The target is a helix-turn-helix transcriptional regulator from Phenylobacterium sp., and the sequence used here may represent one domain of it.

Target sequence: MTTRIDALRFPGPGSDPPPRGSPLLEAAISRRLRVTLSYCDRCGFPTLRRVRPLAIVAGPRGALLIAWCERRRDFRNFRLDRICALRPGSRFPETQGKELADYLGGGWI

The site centers on the largely hydrophobic strand residues A55, I56, V57, A58, L64 and I66 of the target. Around them lie helical residues such as E26, L100 and L104, and a polar group comprising Y39, R76, N77, R79 and R82.

The binder is a 121-residue nanobody, numbered sequentially rather than by an antibody scheme.

Starting sequence: QWQLVESGGGLVQAGGSLRLSCTASGFTLRYDATAWYRQTAGNEREWVAFINFLGFTYYAKSVKGRFTISRDNAKNTVYLQMNSLKPEDTAVYYCATLIIDLEREEVHWYWGQGTPVTVSS

Predicted complex (target, then binder):
Amino acid sequence: MTTRIDALRFPGPGSDPPPRGSPLLEAAISRRLRVTLSYCDRCGFPTLRRVRPLAIVAGPRGALLIAWCERRRDFRNFRLDRICALRPGSRFPETQGKELADYLGGGWI
Amino acid sequence: QWQLVESGGGLVQAGGSLRLSCTASGFTLRYDATAWYRQTAGNEREWVAFINFLGFTYYAKSVKGRFTISRDNAKNTVYLQMNSLKPEDTAVYYCATLIIDLEREEVHWYWGQGTPVTVSS
């Protein structure tokens, strides 16, 4: 049974390059360090985002960072391939409503 | 056709163990994040465990120390080893693979059908 989600798993002809990991982001996640991202959206102008990085999820065509954005006070997903620069910052505390468990619970259904 | 099939559920006495399996067919899981959820009668589904594509694992507080999520890429299968089971672990357990849409910067859940687990007192 083919769905729209299946299409995201099976992109058209061409290679499925392996997702690129980010050792700095992975370390920030495990050590609970804030990061500041220089993020280049479709219009090409970078913006700075201070975030609490929570997890990286991947597929055949790339990867997203799941994060809590501190200035927006909201979860956001960032494409790893659009992160132009990042700097680690201070540690962040465990905070109810701002954790990976909250994102995963809110994204269900 | 792409499918997720859970197995390994059943009836077990309190204090016992079960291992749930989630096997993908039609595509490999090695680049995916996979989560387990569970749902008890009359309640919302609850997240249980998560493994990312690099093998890092995360657990809900209610199961930490008792449950272990793991992945076997050769078998295209994710496991949930459930030890020290309690009656409150009784639920239908669902496997989900987290599928990304890079163009929309979205994460979607693709669900299995669920496998029931009953823990008797």

All structures and outcomes here come from computational prediction, not from laboratory measurement. Each step is compared with the working design, the best sequence up to that point.

## Step 1: E103D/E106K/V107I/W109L

With E103D/E106K/V107I/W109L in CDR3, predicted binding is much stronger, and the variant becomes the working design. The larger I107 packs against target V57, L64 and I66, where valine made at most glancing contact. D103 forms a salt bridge with target R79, and L109 rests on target I109 instead of L104 and G107. K106 remains peripheral. Both packing and charge pairing may help, but no single substitution can be credited.

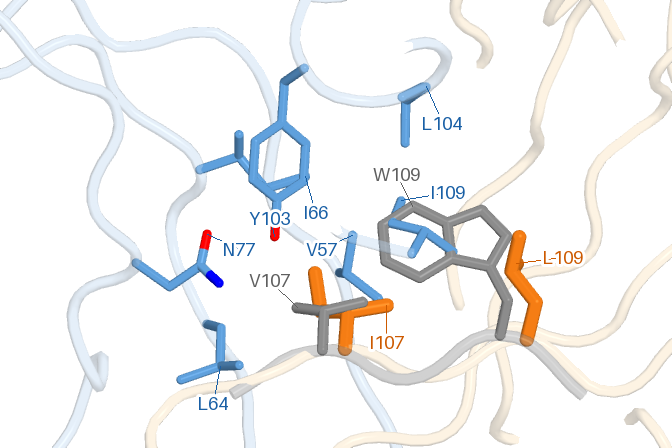
V107I and W109L near target V57, L64, I66 and I109, with old side chains gray, new ones orange and target residues blue. The close-ups each come from a single predicted structure, whose polar contacts are dashed; only those that persist from model to model count as bonds in the text.

## Step 2: F56T/E105L

F56T/E105L makes predicted binding much weaker and is discarded. The variant cannot be placed reliably, so only the old contacts offer clues. F56 lay against target E26, while E105 hydrogen-bonded to target Y39 and paired with target R76 and R82. Leucine cannot supply those polar interactions, which is a plausible cost.

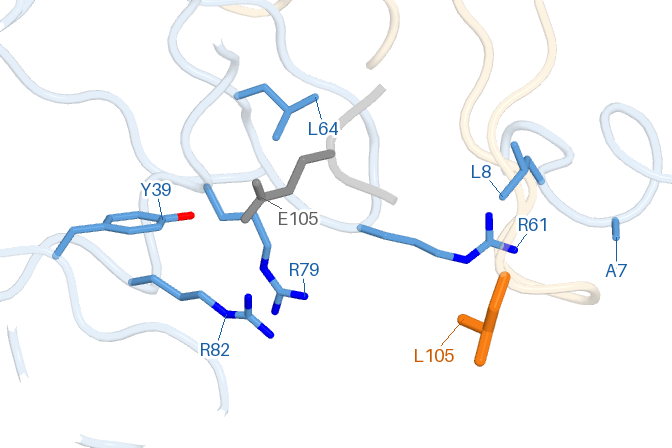
E105L laid onto the earlier pose, near target Y39, R79 and R82.

## Step 3: F53H

The CDR2 substitution F53H gives stronger predicted binding and is carried forward. Phenylalanine touched target P19 and A58, whereas histidine lies along target I56, V57 and A58. The smaller, more polar ring may settle better against this strand. Elsewhere, binder A33 gains contact with target V57, and the binder T28 backbone hydrogen-bonds to target R9.

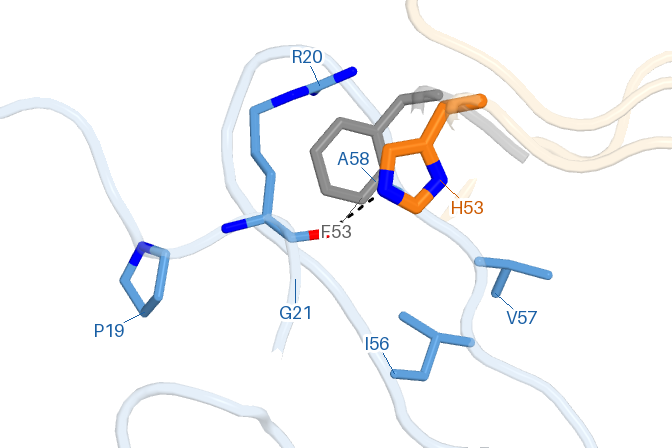
F53H beside target P19, I56, V57 and A58.

## Step 4: L98W

Predicted binding is much weaker after L98W, so leucine stays. Tryptophan exchanges contact with target I109 for V57, I66 and L104, an apparently good hydrophobic match. However, binder I100 loses target G62 and A63, and binder D101 loses its salt bridge to target R4. The bulky ring probably disturbs the neighboring part of CDR3.

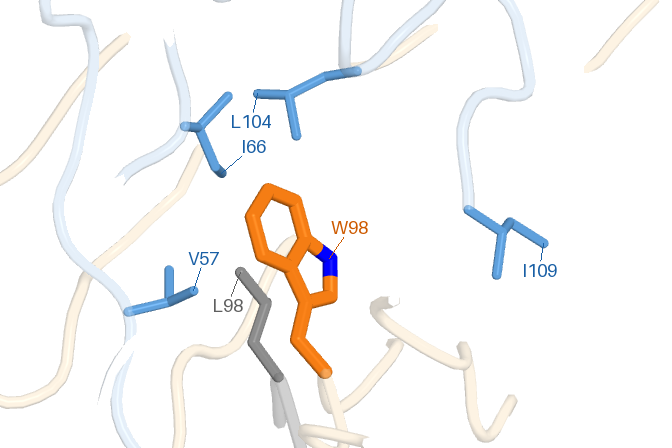
L98W among target V57, I66, L104 and I109.

## Step 5: F27R/D32F/F50W/I107M

F27R/D32F/F50W/I107M is rejected because predicted binding is much weaker. Target R9 loses both the packing of binder F27 and the salt bridge from binder D32, with F32 touching target P60 instead. W50 covers more of the hydrophobic surface, but M107 no longer reaches target L64. The damage cannot be assigned to one substitution.

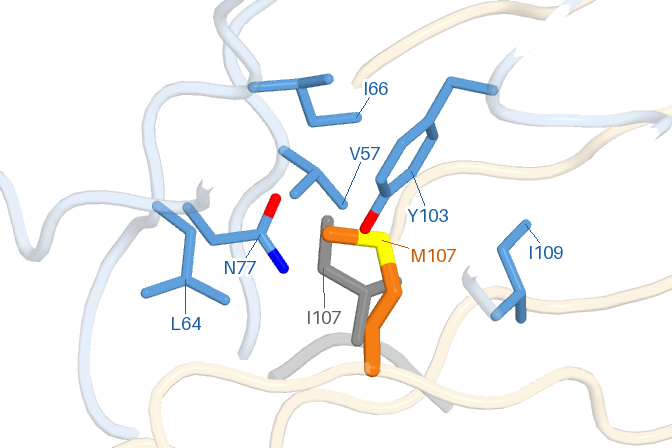
I107M near target V57, L64, I66 and Y103.

## Step 6: L98I/I100Y/D101A/Y110F

L98I/I100Y/D101A/Y110F also leaves predicted binding much weaker and is dropped. I100 fitted against target A58, G59, G62, A63 and L64; in a shifted pose, tyrosine meets only target P60 and L64, perhaps being too large for this turn. A101 cannot pair with target R4, and I98 loses target I109. F110 preserves contact with target I5.

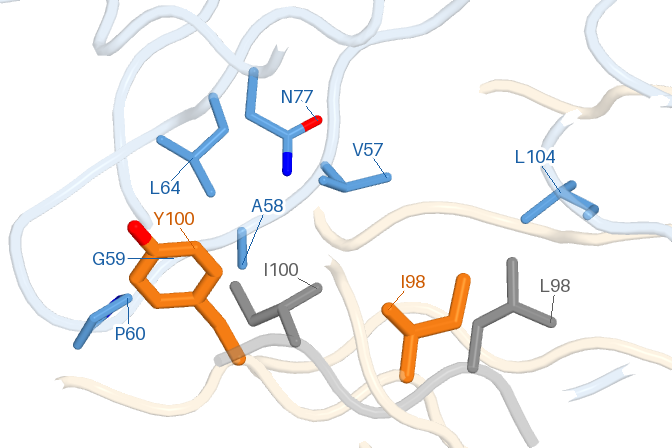
I100Y and L98I near target G59, P60, L64 and L104.

## Step 7: D32Y

D32Y leaves predicted binding about the same and is not adopted. Tyrosine gives up the salt bridge to target R9 and lies against target G59 and P60, while binder W2 and T28 also release target R9. The new packing appears to offset these losses.

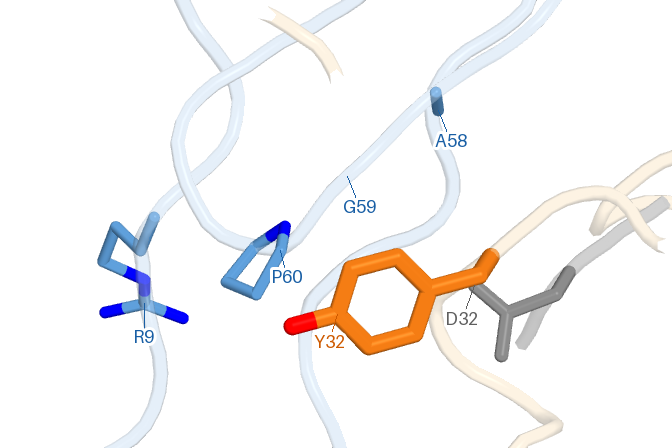
D32Y with target R9, G59 and P60.

## Step 8: D103E

Predicted binding hardly changes with the reversion D103E, and aspartate is retained. The longer glutamate only brushes target R79, and binder I100 loses some packing. The salt bridge gained in step 1 therefore seems unlikely to explain that improvement by itself.

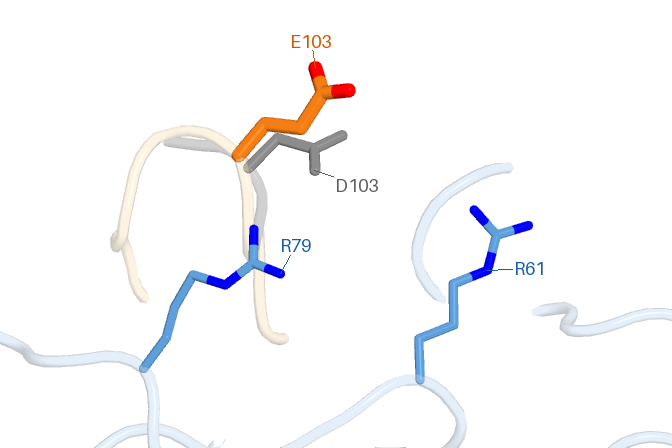
D103E beside target R61 and R79.

## Step 9: Y31L/L98R/D101N/D103Y

Much weaker predicted binding follows Y31L/L98R/D101N/D103Y, and the working design stands. No dependable pose emerges. The substitutions remove the charges that paired with target R4 and R79, replace the ring on target P60, and put arginine where leucine touched the nonpolar target I109. Any of these could contribute.

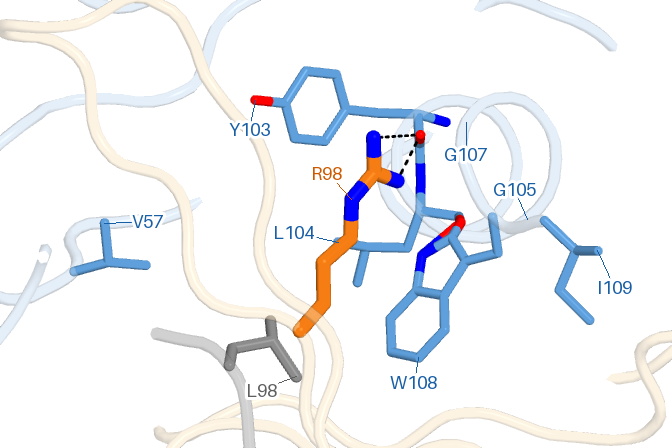
L98R with target V57, L104 and I109.

## Step 10: I107V

The reversion I107V has little effect on predicted binding, and isoleucine stays. Valine keeps target I109 but loses packing on target V57, L64, I66 and Y103, while binder Y31 gains target R20. The broader reach of isoleucine thus appears dispensable in this background.

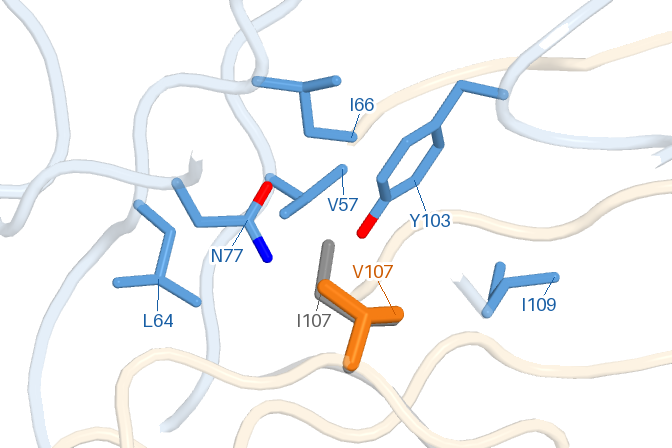
I107V among target V57, L64, I66, Y103 and I109.

## Step 11: R30H/R104L/E105S/L109R

With R30H/R104L/E105S/L109R, predicted binding is weaker, and the set is not kept. The pose shifts. L104 removes a positive charge near target R4 and packs against target F75, R76 and Y103, while R109 hydrogen-bonds to the target backbone. Binder position 30 makes no lasting contact either way. S105, however, loses the whole glutamate network, which may outweigh the gains.

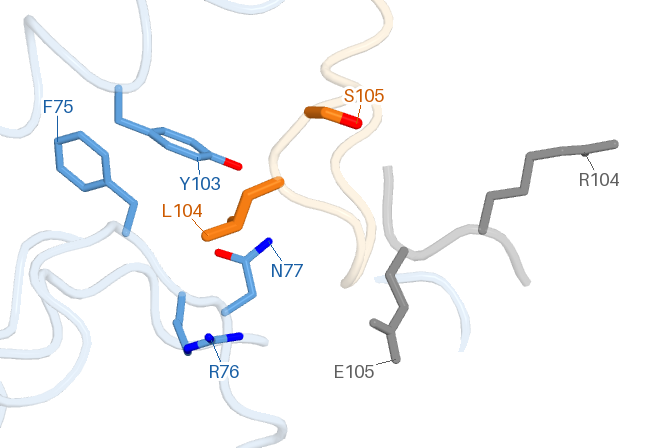
E105S and R104L near target F75, R76, N77 and Y103, with the old binder laid onto the new pose.

## Step 12: D32Y/F56Y

D32Y/F56Y makes predicted binding stronger, and both substitutions enter the working design. Y32 again trades target R9 for G59 and P60. Y56 keeps the ring contact with target E26 and adds a hydrogen bond to it, as a hydroxyl beside a carboxylate readily can. Because D32Y alone was neutral in step 7, the gain probably comes from F56Y, alone or in cooperation with Y32.

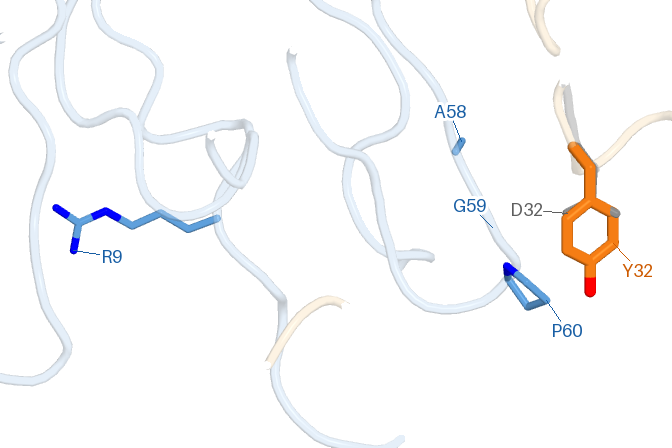
D32Y near target R9, A58, G59 and P60.

## Step 13: Y31V/H53A/Y58F/K106Y

Predicted binding becomes much weaker with Y31V/H53A/Y58F/K106Y, which is set aside. Y31 and H53 both hydrogen-bonded to target R20; their small replacements merely graze the strand around target A58, and the binder shifts. F58 retains only target L100, and Y106 stays marginal. Loss of the rings at binder positions 31 and 53 is a likely cause.

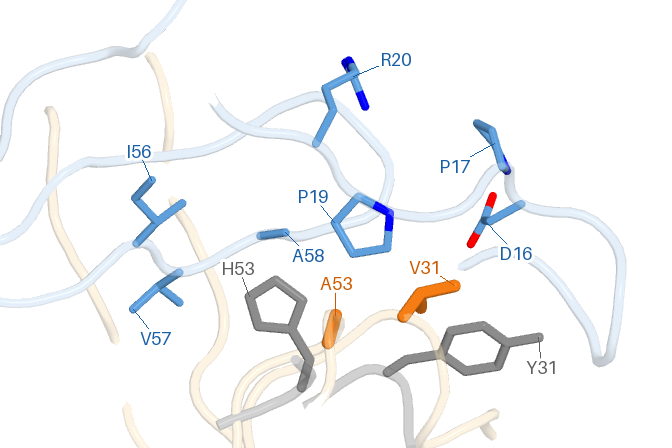
H53A and Y31V near target R20, I56, V57 and A58.

## Step 14: H53F/Y56M/Y58D/I99V

H53F/Y56M/Y58D/I99V yields essentially unchanged predicted binding and is not carried forward. Hydrogen bonds to target R20 and E26 disappear, and D58 gives up most of the tyrosine's packing. In apparent compensation, F53 extends over target P19 and G21, and M56 reaches target I29 and A55. V99 scarcely meets the target.

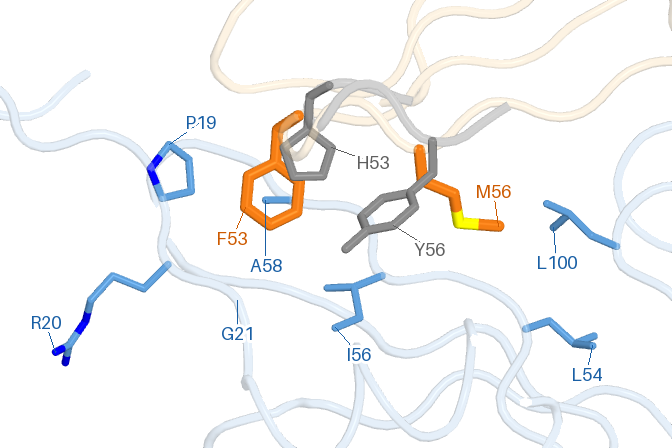
H53F and Y56M near target P19, R20, G21 and I56.

## Step 15: Y31W/Y32M/Y58V/L98D

Y31W/Y32M/Y58V/L98D weakens predicted binding and is discarded. In an altered pose, W31 meets target S15, P17 and P18, and M32 meets target F10 and P11. V58 loses target I29 and A55, D98 loses target I109, and binder Y56 separates from target E26. The new CDR1 contacts seem a poor exchange for the old ones.

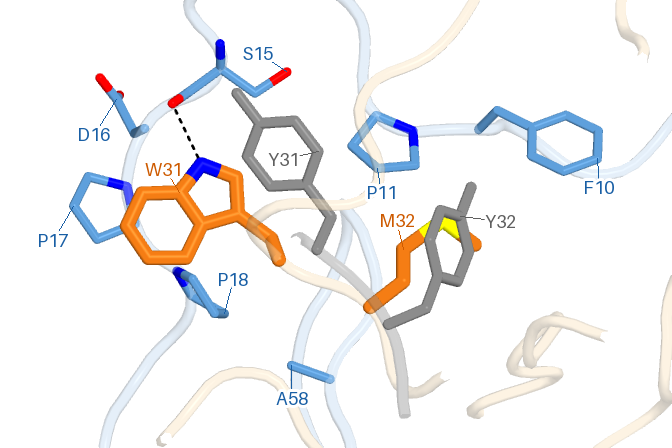
Y31W and Y32M with target F10, P11, S15, P17 and P18.

## Step 16: L102V/E105T

After L102V/E105T, predicted binding is much weaker, so neither is kept. Valine holds target L64 and R79 but loses target R61 and G62. Threonine, short and uncharged, forfeits the bonds to target Y39, R76, N77 and R82, and the pose moves. Every replacement of binder E105 has accompanied a decline, although none was tested alone.

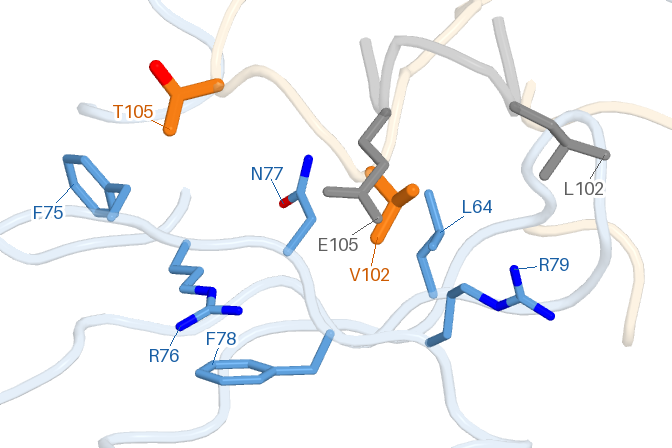
L102V and E105T near target L64, R76, N77 and R79, with the old binder laid onto the new pose.

## Step 17: Y58F

Y58F makes no appreciable difference to predicted binding, and tyrosine remains. Phenylalanine loses target I29 but still covers target A55 and L100. The hydroxyl seems unnecessary, which suggests that the decline in step 13 depended on the other substitutions.

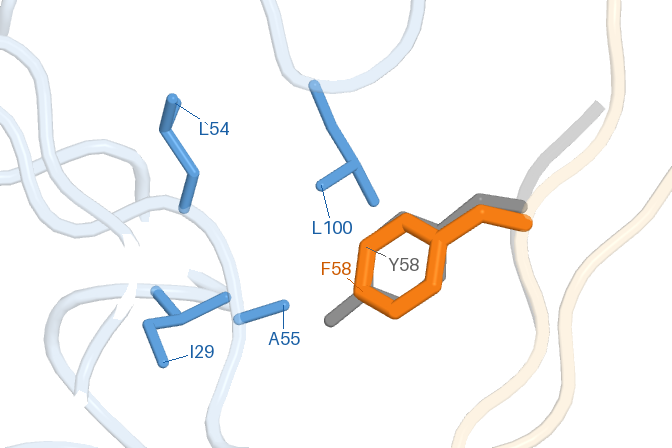
Y58F beside target I29, A55 and L100.

## Step 18: Y31E/I100Q/K106N/L109W

Y31E/I100Q/K106N/L109W gives much weaker predicted binding and is rejected. E31 loses the backbone hydrogen bond to target R20. Q100 bonds to the backbone of target G59 but leaves target A63, and N106 remains peripheral. Binder positions 98, 107 and 109 all lose target I109, so reduced hydrophobic packing may be part of the cause.

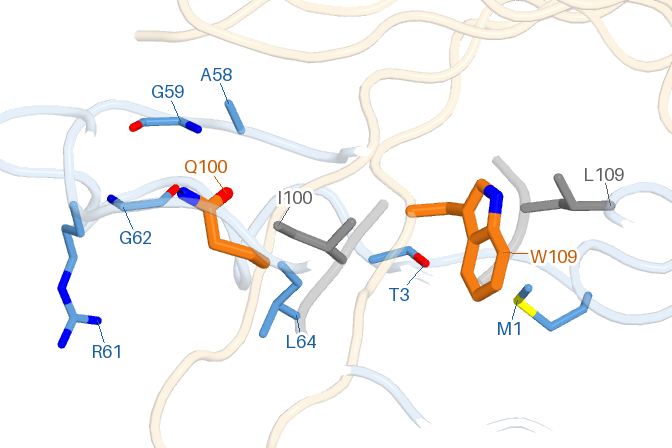
I100Q and L109W with target A58, G59 and L64.

## The final design

The best design comes from step 12 and carries D32Y/F53H/F56Y/E103D/E106K/V107I/W109L. Its predicted binding is much stronger than that of the starting sequence, and its interface is modelled with confidence.

Final sequence: QWQLVESGGGLVQAGGSLRLSCTASGFTLRYYATAWYRQTAGNEREWVAFINHLGYTYYAKSVKGRFTISRDNAKNTVYLQMNSLKPEDTAVYYCATLIIDLDREKIHLYWGQGTPVTVSS

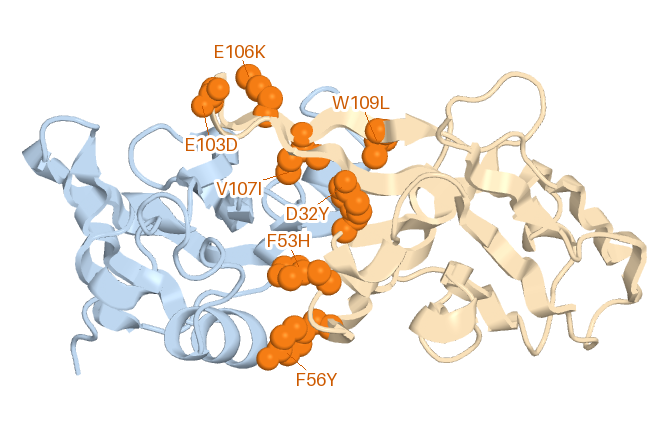
The final complex, with the target pale blue, the binder pale orange and side chains that differ from the start as orange spheres.

The predictions favor a binder that covers the target's hydrophobic center and matches the polar groups at its edges. In CDR3, this means aliphatic side chains: I100 and L102 against the target turn from A58 to L64, and L98, L109 and isoleucine or valine at 107 around target I109. Glutamate at binder position 105 appears particularly valuable, pairing with target Y39, R76 and R82, whereas position 103 accepts either acidic residue.

Elsewhere on the binder, the predictions favor rings: Y31 near target R20, H53 along target I56 to A58, and Y56 with its hydroxyl available to target E26. Binder Y37, W47 and F50 cover target L104, and position 58 accepts tyrosine or phenylalanine.

The clearest substitution to avoid is L98W. Evidence from combined substitutions also argues against removing the charge at binder position 105, shrinking 31 and 53, or placing bulky or polar residues at 100. Added contacts often fail to strengthen predicted binding when they displace those already in place.